A patch built mostly from loops poses an awkward chemical problem. This one, on a beta-barrel outer membrane protein from Mangrovibacterium, mixes acidic side chains, scattered hydrophobic ones and exposed backbone, so a binder has to satisfy charged, greasy and polar groups at close quarters.

The target sequence: MKKIIGLAVVLIWALSTQAQGEKIGLRVGYQNTMMKVDGSKIGDTGSSFFLNVYKDARIIPFLFVHSGLQYSQAKADISGDNYTINYLGAPVGLKAKLGPVYGLAGATFNVKLSEKNSPTGDDAKWYDTNTFVGLGFNILMLNIEGRYSWGLTDINSGIHNDAFQIGLGIRF

The starting binder, a 113-residue nanobody: QVQLQESGGGLVQPGGSLRLSCAASGTTISNHPMGWYRQAPGKERELVASIFKYDKTDYAESVEGRFTISRDNVKNTLYLQMNSLKPEDTAMYYCRDMKTNSWGQGTQVTVSS

Modelled complex:
């Protein structure tokens, strides 16, 4: 039941984009995850990737509602083992443009797809939420964007995922 | 009811050593993620050492090479061996079981000449 509702939401989002004539963007890039307990980093940060499909719906000339679907991997090296969690998430936020430069801020709701090498012996929660800010630069149909996120969810025995992303995007 | 009781704190001269103990009751701490935290006056509590499943350990950069976290599953006790102590290690030290989110009441460590 929940998977059918999730598919329907994604289809409505995609159909709404087509009906409004808005273009879809694609972002791919590098993610560096910092897993923290009570603000202190545990283990070593992990390097991984993300893939993001997004749209920006204009509210006024310089302000947009940013929404998307993101595959991302949270990874940290704890005593030689890579704790790895794969997420499917929905970032939603506001984007402000000034010329070729833009900033954005928002939140992401992630659903866990898979997990390996848990340091606690327990599985992480099925979801993880964060807030993020980002800065980017548009070049015609291309962009380069950095994003930083702060984990809001205790995913496993006090662990929170903070992350940095840098990526390249193209708007169709 | 999970209870953690720290002991072993005290006054020591710079360069000295102390061993902190954290006796656990109400749970078995084998393979639990556990940690030692410290809080100096006017500072936020910080994690200084942690031990995870299969006794994998992690240390804050400020204490690496000087502190060693370990546990004795028979005595159900967590330890922190602190060597080469410095005045900046002066703080209240707390034991935490991260799986049960349980804290001890703390033991004071003072490093002063």
């Amino acid at each position: 039941m929940k998977k059918i509702i999730g598919l329907a939401v994604v289809l409505i989002w995609a159909l709404s984009t087509q009906a409004q004539g808005e273009k879809i963007g694609l972002r791919v890039g590098y993610q560096n995850t910092m897993m923290k307990v009570d603000g202190s980093k545990i283990g070593d940060t992990g390097s991984s990737f993300f893939l993001n499909v997004y749209k920006d719906a204009r509210i006024i000339p310089f302000l947009f509602v940013h929404s998307g679907l993101q595959y991302s991997q949270a990874k940290a090296d704890i005593s030689g083992d890579n704790y790895t969690i794969n997420y499917l998430g929905a970032p939603v936020g506001l984007k402000a443009k000034l010329g070729p430069v833009y900033g954005l801020a928002g939140a992401t709701f992630n659903v866990k797809l898979s997990e390996k090498n848990s340091p606690t012996g327990d599985d992480a929660k099925w979801y993880d939420t964060n807030t993020f800010v980002g800065l980017g630069f548009n070049i015609l149909m291309l962009n380069i964007e950095g994003r930083y996120s702060w984990g809001l969810t205790d995913i496993n025995s006090g662990i929170h995922n903070d992350a940095f992303q840098i990526g390249l995007g193209i708007r169709f | 009811q999970v209870q953690l009781q720290e002991s072993g704190g005290g006054l020591v001269q710079p360069g000295g050593s102390l061993r902190l103990s954290c006796a656990a009751s109400g749970t078995t701490i084998s393979n639990h993620p556990m940690g030692w935290y410290r809080q100096a006056p006017g500072k936020e509590r910080e994690l200084v050492a942690s031990i995870f499943k299969y006794d994998k350990t992690d240390y804050a950069e400020s204490v690496e090479g000087r502190f060693t976290i370990s546990r004795d599953n028979v005595k159900n006790t967590l330890y922190l061996q602190m060597n080469s102590l410095k005045p900046e290690d002066t703080a209240m030290y707390y034991c935490r079981d991260m799986k049960t989110n349980s804290w001890g009441q703390g033991t004071q460590v003072t490093v002063s000449s």

Every structure and binding effect here was computed, and none was measured. Numbering runs sequentially along each chain and follows no antibody scheme. All substitutions were in the nanobody, and each mutant was built on and compared with the incumbent, the best design up to that point.

## Mutant 1: D58->E

Binding-wise, D58->E was predicted to be impaired. In CDR2, D58 had hydrogen-bonded to the backbone of target G43, whereas the mutant had no reliable pose. Glutamate keeps the charge but adds a methylene, so the bond may have depended on aspartate's shorter reach.

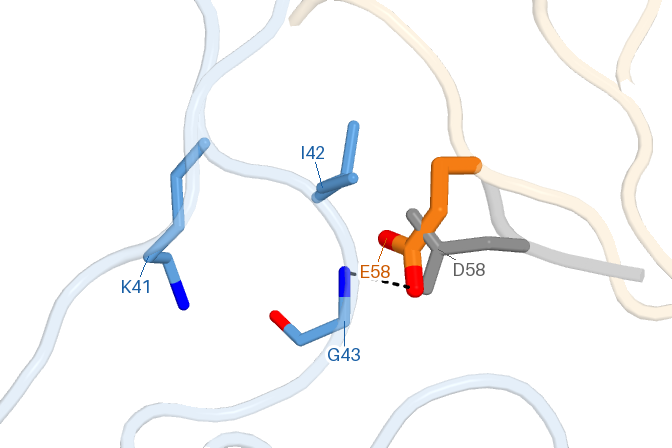
D58->E near target K41, I42 and G43, with the old side chain gray, the new one orange and target residues blue. Here and below, any dashes link polar atoms that lie close in one sampled model; the text goes by what most predictions agree on, which may be fewer bonds.

## Mutant 2: M98->L/K99->Y

The predicted interaction with the target suffered under M98->L/K99->Y. In CDR3, M98 had rested against target V37, and K99 had formed a salt bridge with target D122. The mutant could not be placed with confidence. Tyrosine cannot replace lysine's charge, though branched leucine may also have fitted poorly.

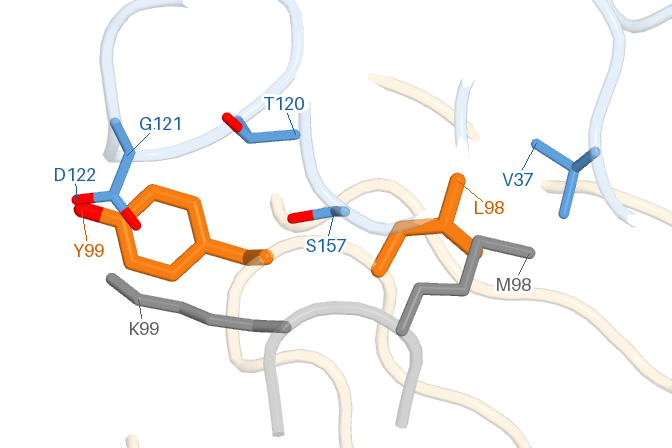
M98->L/K99->Y beside target V37, T120 and D122.

## Mutant 3: P33->Q/K56->R

P33->Q/K56->R fell into the compromised class for predicted affinity. P33 in CDR1 had leaned on target T120, while K56 in CDR2 had touched target S79 and paired with target D81. No dependable pose emerged. Arginine preserves the charge, but its bulkier tip and the loss of proline's rigid ring were both possible causes.

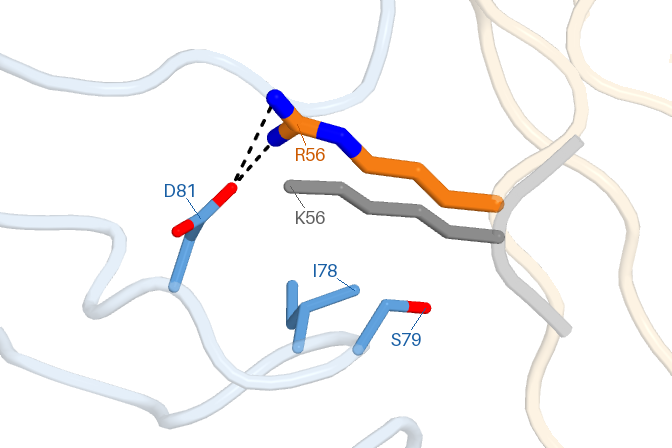
K56->R near target I78, S79 and D81.

## Mutant 4: K99->L

The model suggested that K99->L loosened binding, and it left the pose uncertain. Leucine offers no charge to target D122, and with only this substitution made, the missing salt bridge was the natural suspect.

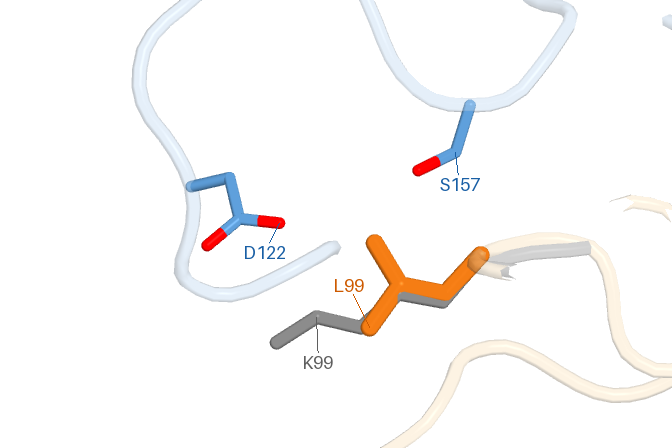
K99->L, overlaid on the earlier pose, with target D122 and S157.

## Mutant 5: K56->H/K99->L

Checked in silico, K56->H/K99->L looked like a downgrade. The lysines that had paired with target D81 and D122 were gone, and no convincing pose remained. Histidine is shorter and mostly neutral, but K99->L had already hurt alone, so histidine's share was unclear.

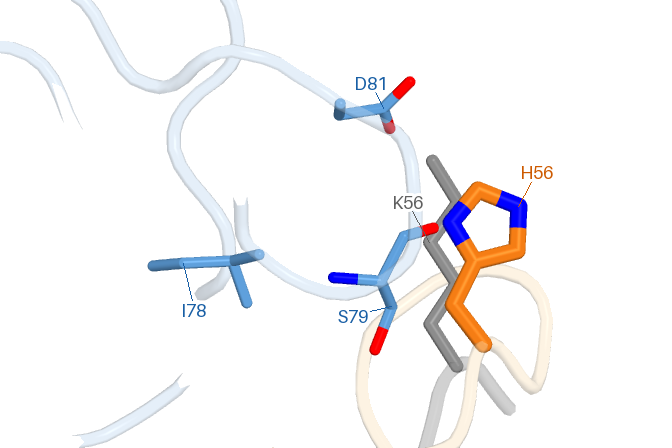
K56->H beside target I78, S79 and D81.

## Mutant 6: F52->K/D58->E

F52->K/D58->E was predicted to reduce affinity sharply. F52 in CDR2 had nestled against target I78 and P119, and the mutant found no secure pose. The drop exceeded that of D58->E alone, suggesting that a charged lysine suited this hydrophobic spot badly.

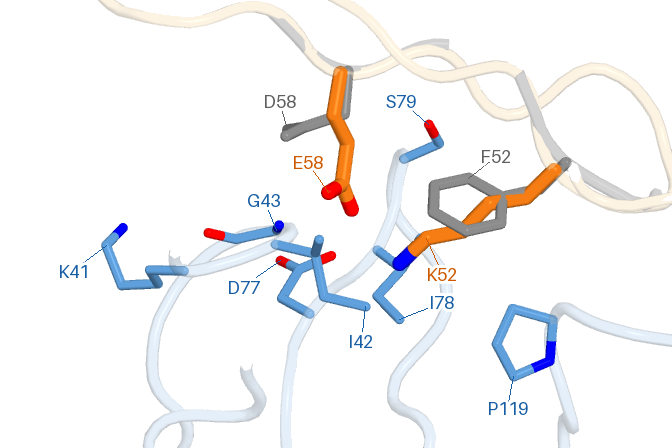
F52->K/D58->E, overlaid on the earlier pose, near target G43, I78 and P119.

## Mutant 7: N31->P

Predicted binding was essentially unchanged by N31->P. Both residues merely grazed target T120 from CDR1. Elsewhere, binder K53 and K56 gained hydrogen bonds to the target backbone at S118 and S79, while binder L47 lost contact with target S40. These shifts brought no clear benefit, and the substitution was not kept.

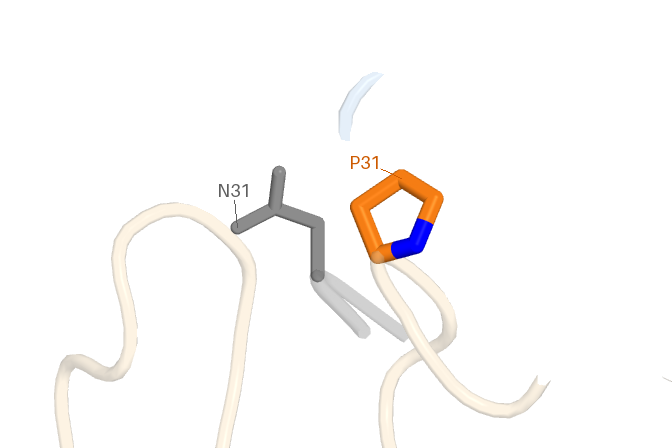
N31->P, with no target residue close enough to draw.

## Mutant 8: R96->F

The modelled interaction benefited from R96->F, and this mutant became the incumbent. The CDR3 arginine's salt bridge with target D38 gave way to a phenyl ring against target V37. Binder Y37, in the framework, moved its hydrogen bond from D38 to the V37 backbone. Binder L47 gained a backbone hydrogen bond to target S40, and binder W103 settled against D38. Together, the hydrophobic contact and these adjustments apparently outweighed the lost charge pair.

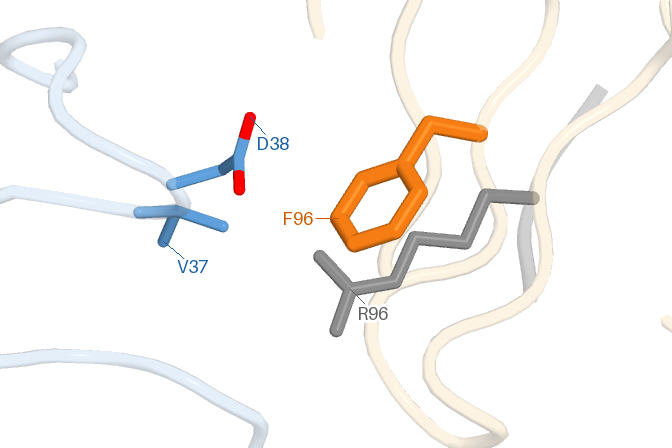
R96->F beside target V37 and D38.

## Mutant 9: F52->M/K53->T

Predicted affinity for F52->M/K53->T was severely compromised. In the incumbent, F52 lay against target I42, I78 and P119. Its neighbour K53 bonded backbone to backbone with P119 and touched target T120 and G121. The mutant had no trustworthy pose. Flexible methionine may have been a poor substitute for a flat ring, but this pair alone could not separate the effects.

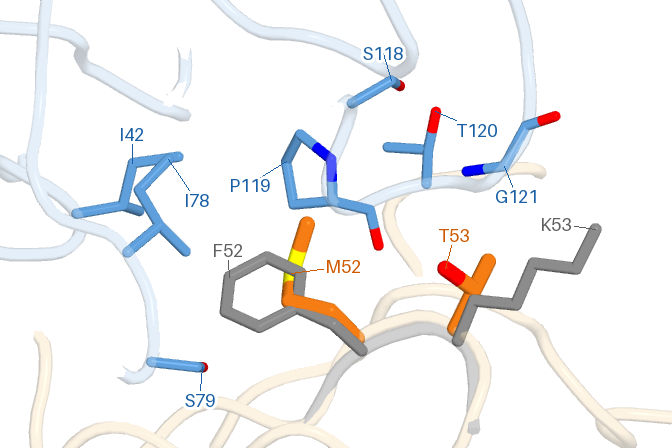
F52->M/K53->T, overlaid on the earlier pose, near target I78, P119 and T120.

## Mutant 10: F52->L/K99->Y

The model indicated that F52->L/K99->Y greatly loosened binding, and it settled on no pose. Leucine has less surface than phenylalanine to offer target I42, I78 and P119, and tyrosine removed the charge facing target D122. Either could have contributed.

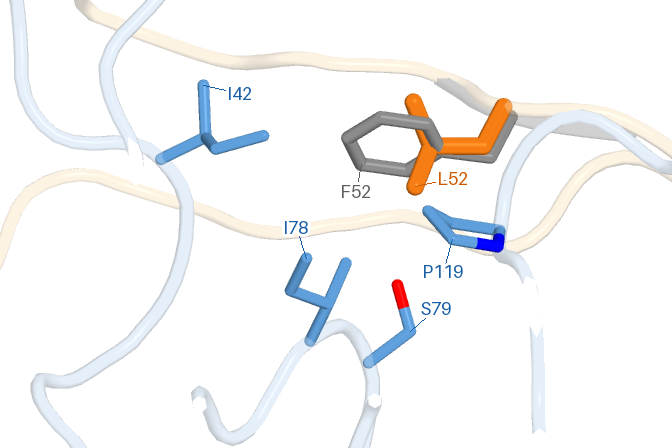
F52->L, overlaid on the earlier pose, with target I42, I78 and P119.

## Mutant 11: P33->F

In silico, P33->F came out as a downgrade. The ring kept proline's contact with target T120 and also reached target V37 and S157. However, binder Y37 and L47 lost their hydrogen bonds to target V37 and S40, and binder K53 slipped off T120. With binder F96 already beside V37, another ring may have disturbed the fit.

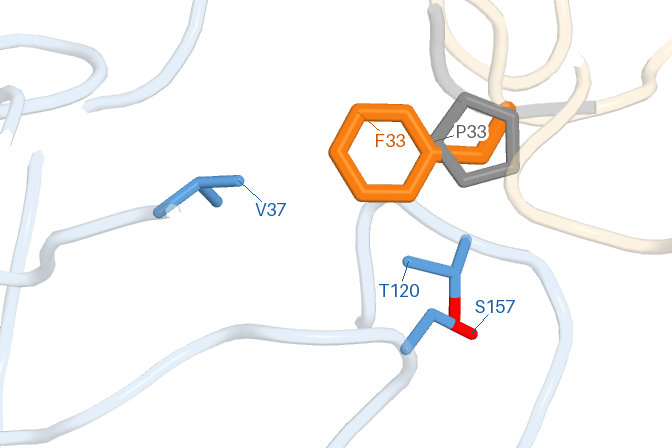
P33->F among target V37, T120 and S157.

## Mutant 12: D58->S/M98->Y

D58->S/M98->Y was an affinity-reducing change in the model. The nanobody adopted a different pose. S58 bonded to the target backbone at T120, where D58 had used G43. Y98 left methionine's partner, target V37, to lie against target I78 and P119 and bond to the backbone of G43 and P119. These contacts belonged to another arrangement, so they said little about either substitution in the original one.

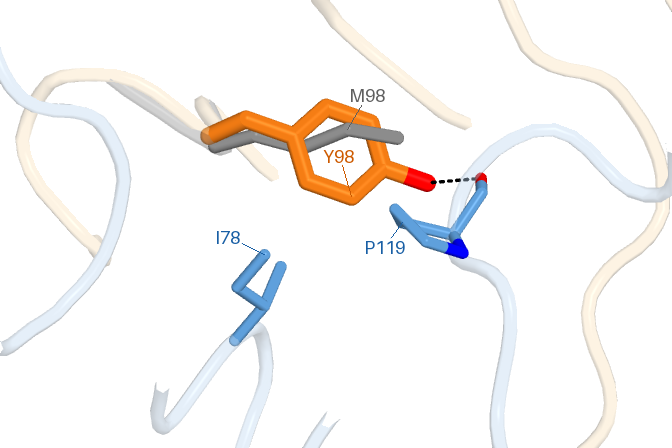
M98->Y near target I78 and P119, with the old binder overlaid on the new pose.

## Mutant 13: F52->Y/M98->G

Binding was predicted to be badly impaired by F52->Y/M98->G, and the pose was unresolved. Tyrosine added a hydroxyl to the ring facing target I42, I78 and P119, while glycine removed the side chain that had met target V37. The blame could not be divided.

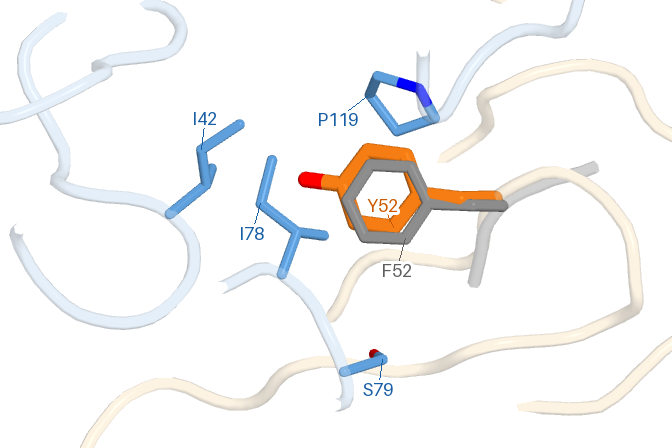
F52->Y beside target I42, I78 and P119.

## Mutant 14: F52->V/D58->Q

The computed interaction suffered with F52->V/D58->Q, which yielded no credible pose. Valine was probably too small to span the target's hydrophobic patch. Glutamine, like glutamate before it, lengthened the side chain that had bonded to target G43. Neither effect was isolated.

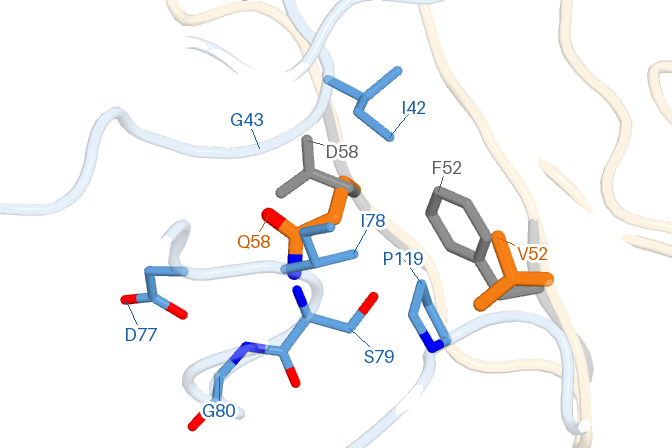
F52->V/D58->Q, overlaid on the earlier pose, near target G43, I78 and P119.

## Mutant 15: K53->T

K53->T earned an improved affinity prediction and became the incumbent, retaining F96. Threonine kept the main-chain bond to target P119 and the contact with target T120, but gave up G121. It also nestled against P119 and added a hydrogen bond to its backbone. Lysine had formed no salt bridge here, so a short hydroxyl-bearing side chain plausibly served this loop better. In hindsight, F52->M was the likelier culprit in mutant 9.

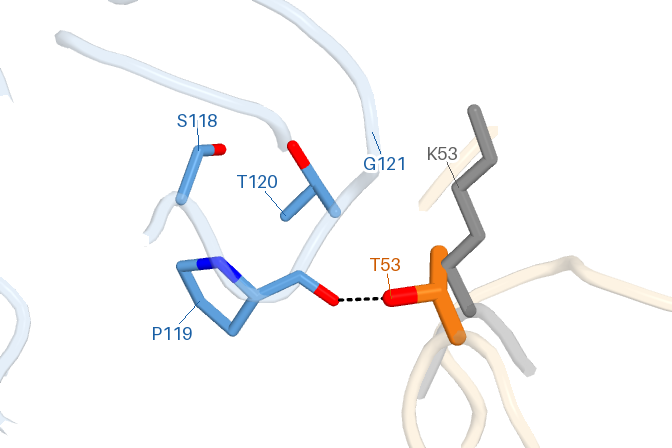
K53->T along target S118, P119, T120 and G121.

## Mutant 16: K56->D

Modelling suggested that K56->D loosened binding drastically, leaving no reliable pose. Lysine had touched target S79 and formed a salt bridge with target D81. Aspartate probably turned that attraction into repulsion.

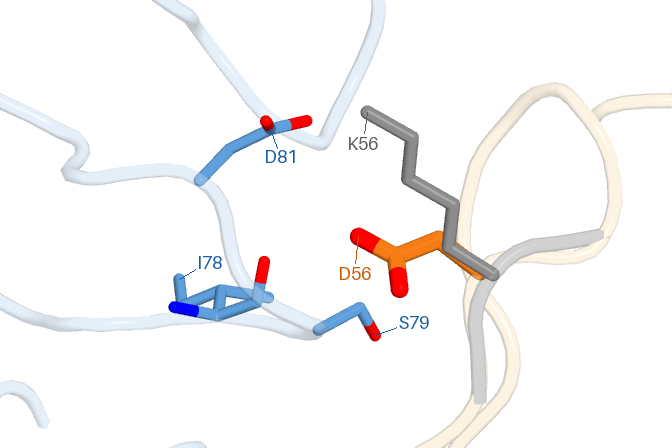
K56->D, overlaid on the earlier pose, with target I78, S79 and D81.

## Mutant 17: M98->G

Checked computationally, M98->G looked like a major downgrade, with an uncertain pose. Glycine could not cover target V37 as methionine had, and it may also have made CDR3 floppier. This substitution alone could therefore have accounted for mutant 13.

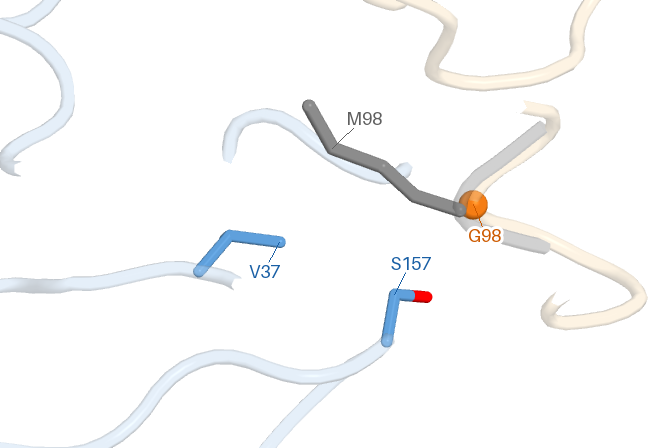
M98->G, overlaid on the earlier pose, near target V37 and S157.

## Mutant 18: P33->F/F96->R

P33->F/F96->R was predicted to enhance affinity and became the incumbent. F96 had by then only brushed target V37. Restoring arginine recovered the salt bridge with target D38, while F33 covered both V37 and target T120. Binder Y37 returned its hydrogen bond to D38, and binder W103 lost contact there.

P33->F had hurt in mutant 11, so context mattered. Perhaps V37 needed only one ring, and supplying it from position 33 freed position 96 to pair with D38. T53 was also present this time, so that explanation remained an inference.

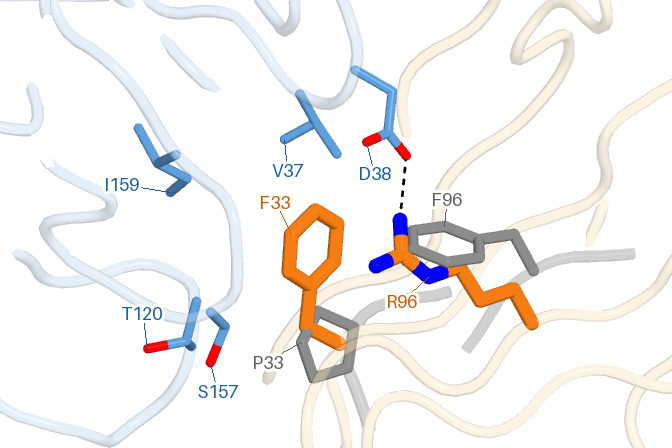
P33->F/F96->R near target V37, D38 and T120.

## What the target wants

Mutant 18 was the best design overall, with net substitutions P33->F/K53->T: QVQLQESGGGLVQPGGSLRLSCAASGTTISNHFMGWYRQAPGKERELVASIFTYDKTDYAESVEGRFTISRDNVKNTLYLQMNSLKPEDTAMYYCRDMKTNSWGQGTQVTVSS

It was predicted to bind far better than the start, although its modelled interface was only moderately confident.

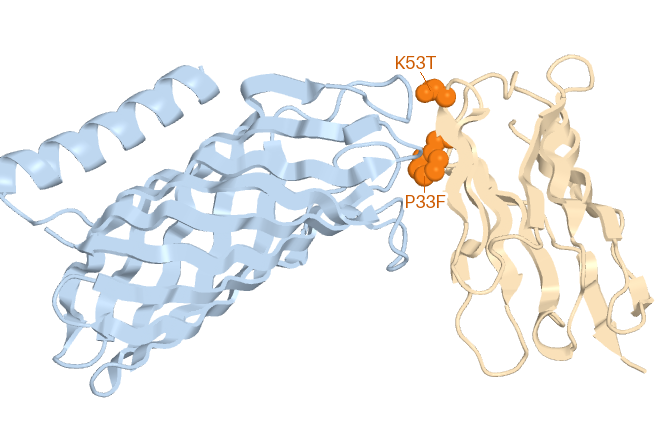
The whole final complex, with the target pale blue, the binder pale orange and side chains that differ from the start as orange spheres.

The predictions favored positive charges facing the target's aspartates: binder K56 at D81, K99 at D122 and R96 at D38. The last was negotiable, since phenylalanine did better there while position 33 was proline. They also favored an aromatic ring against target V37, ultimately F33, and phenylalanine at 52 against target I42, I78 and P119. Every mutant that replaced F52 fared worse, though each carried another substitution.

For the exposed target backbone, the models preferred short polar side chains, with binder T53 at P119 and D58 at G43. Binder Y37, L47 and T57 added support at target D38, S40 and S79. Methionine at 98 seemed worth keeping, even though its V37 contact was not evident in the final model.

The predictions argued against an acid at 56, an uncharged residue at 99, glycine at 98, a longer side chain at 58 and, more tentatively, rings at both 33 and 96.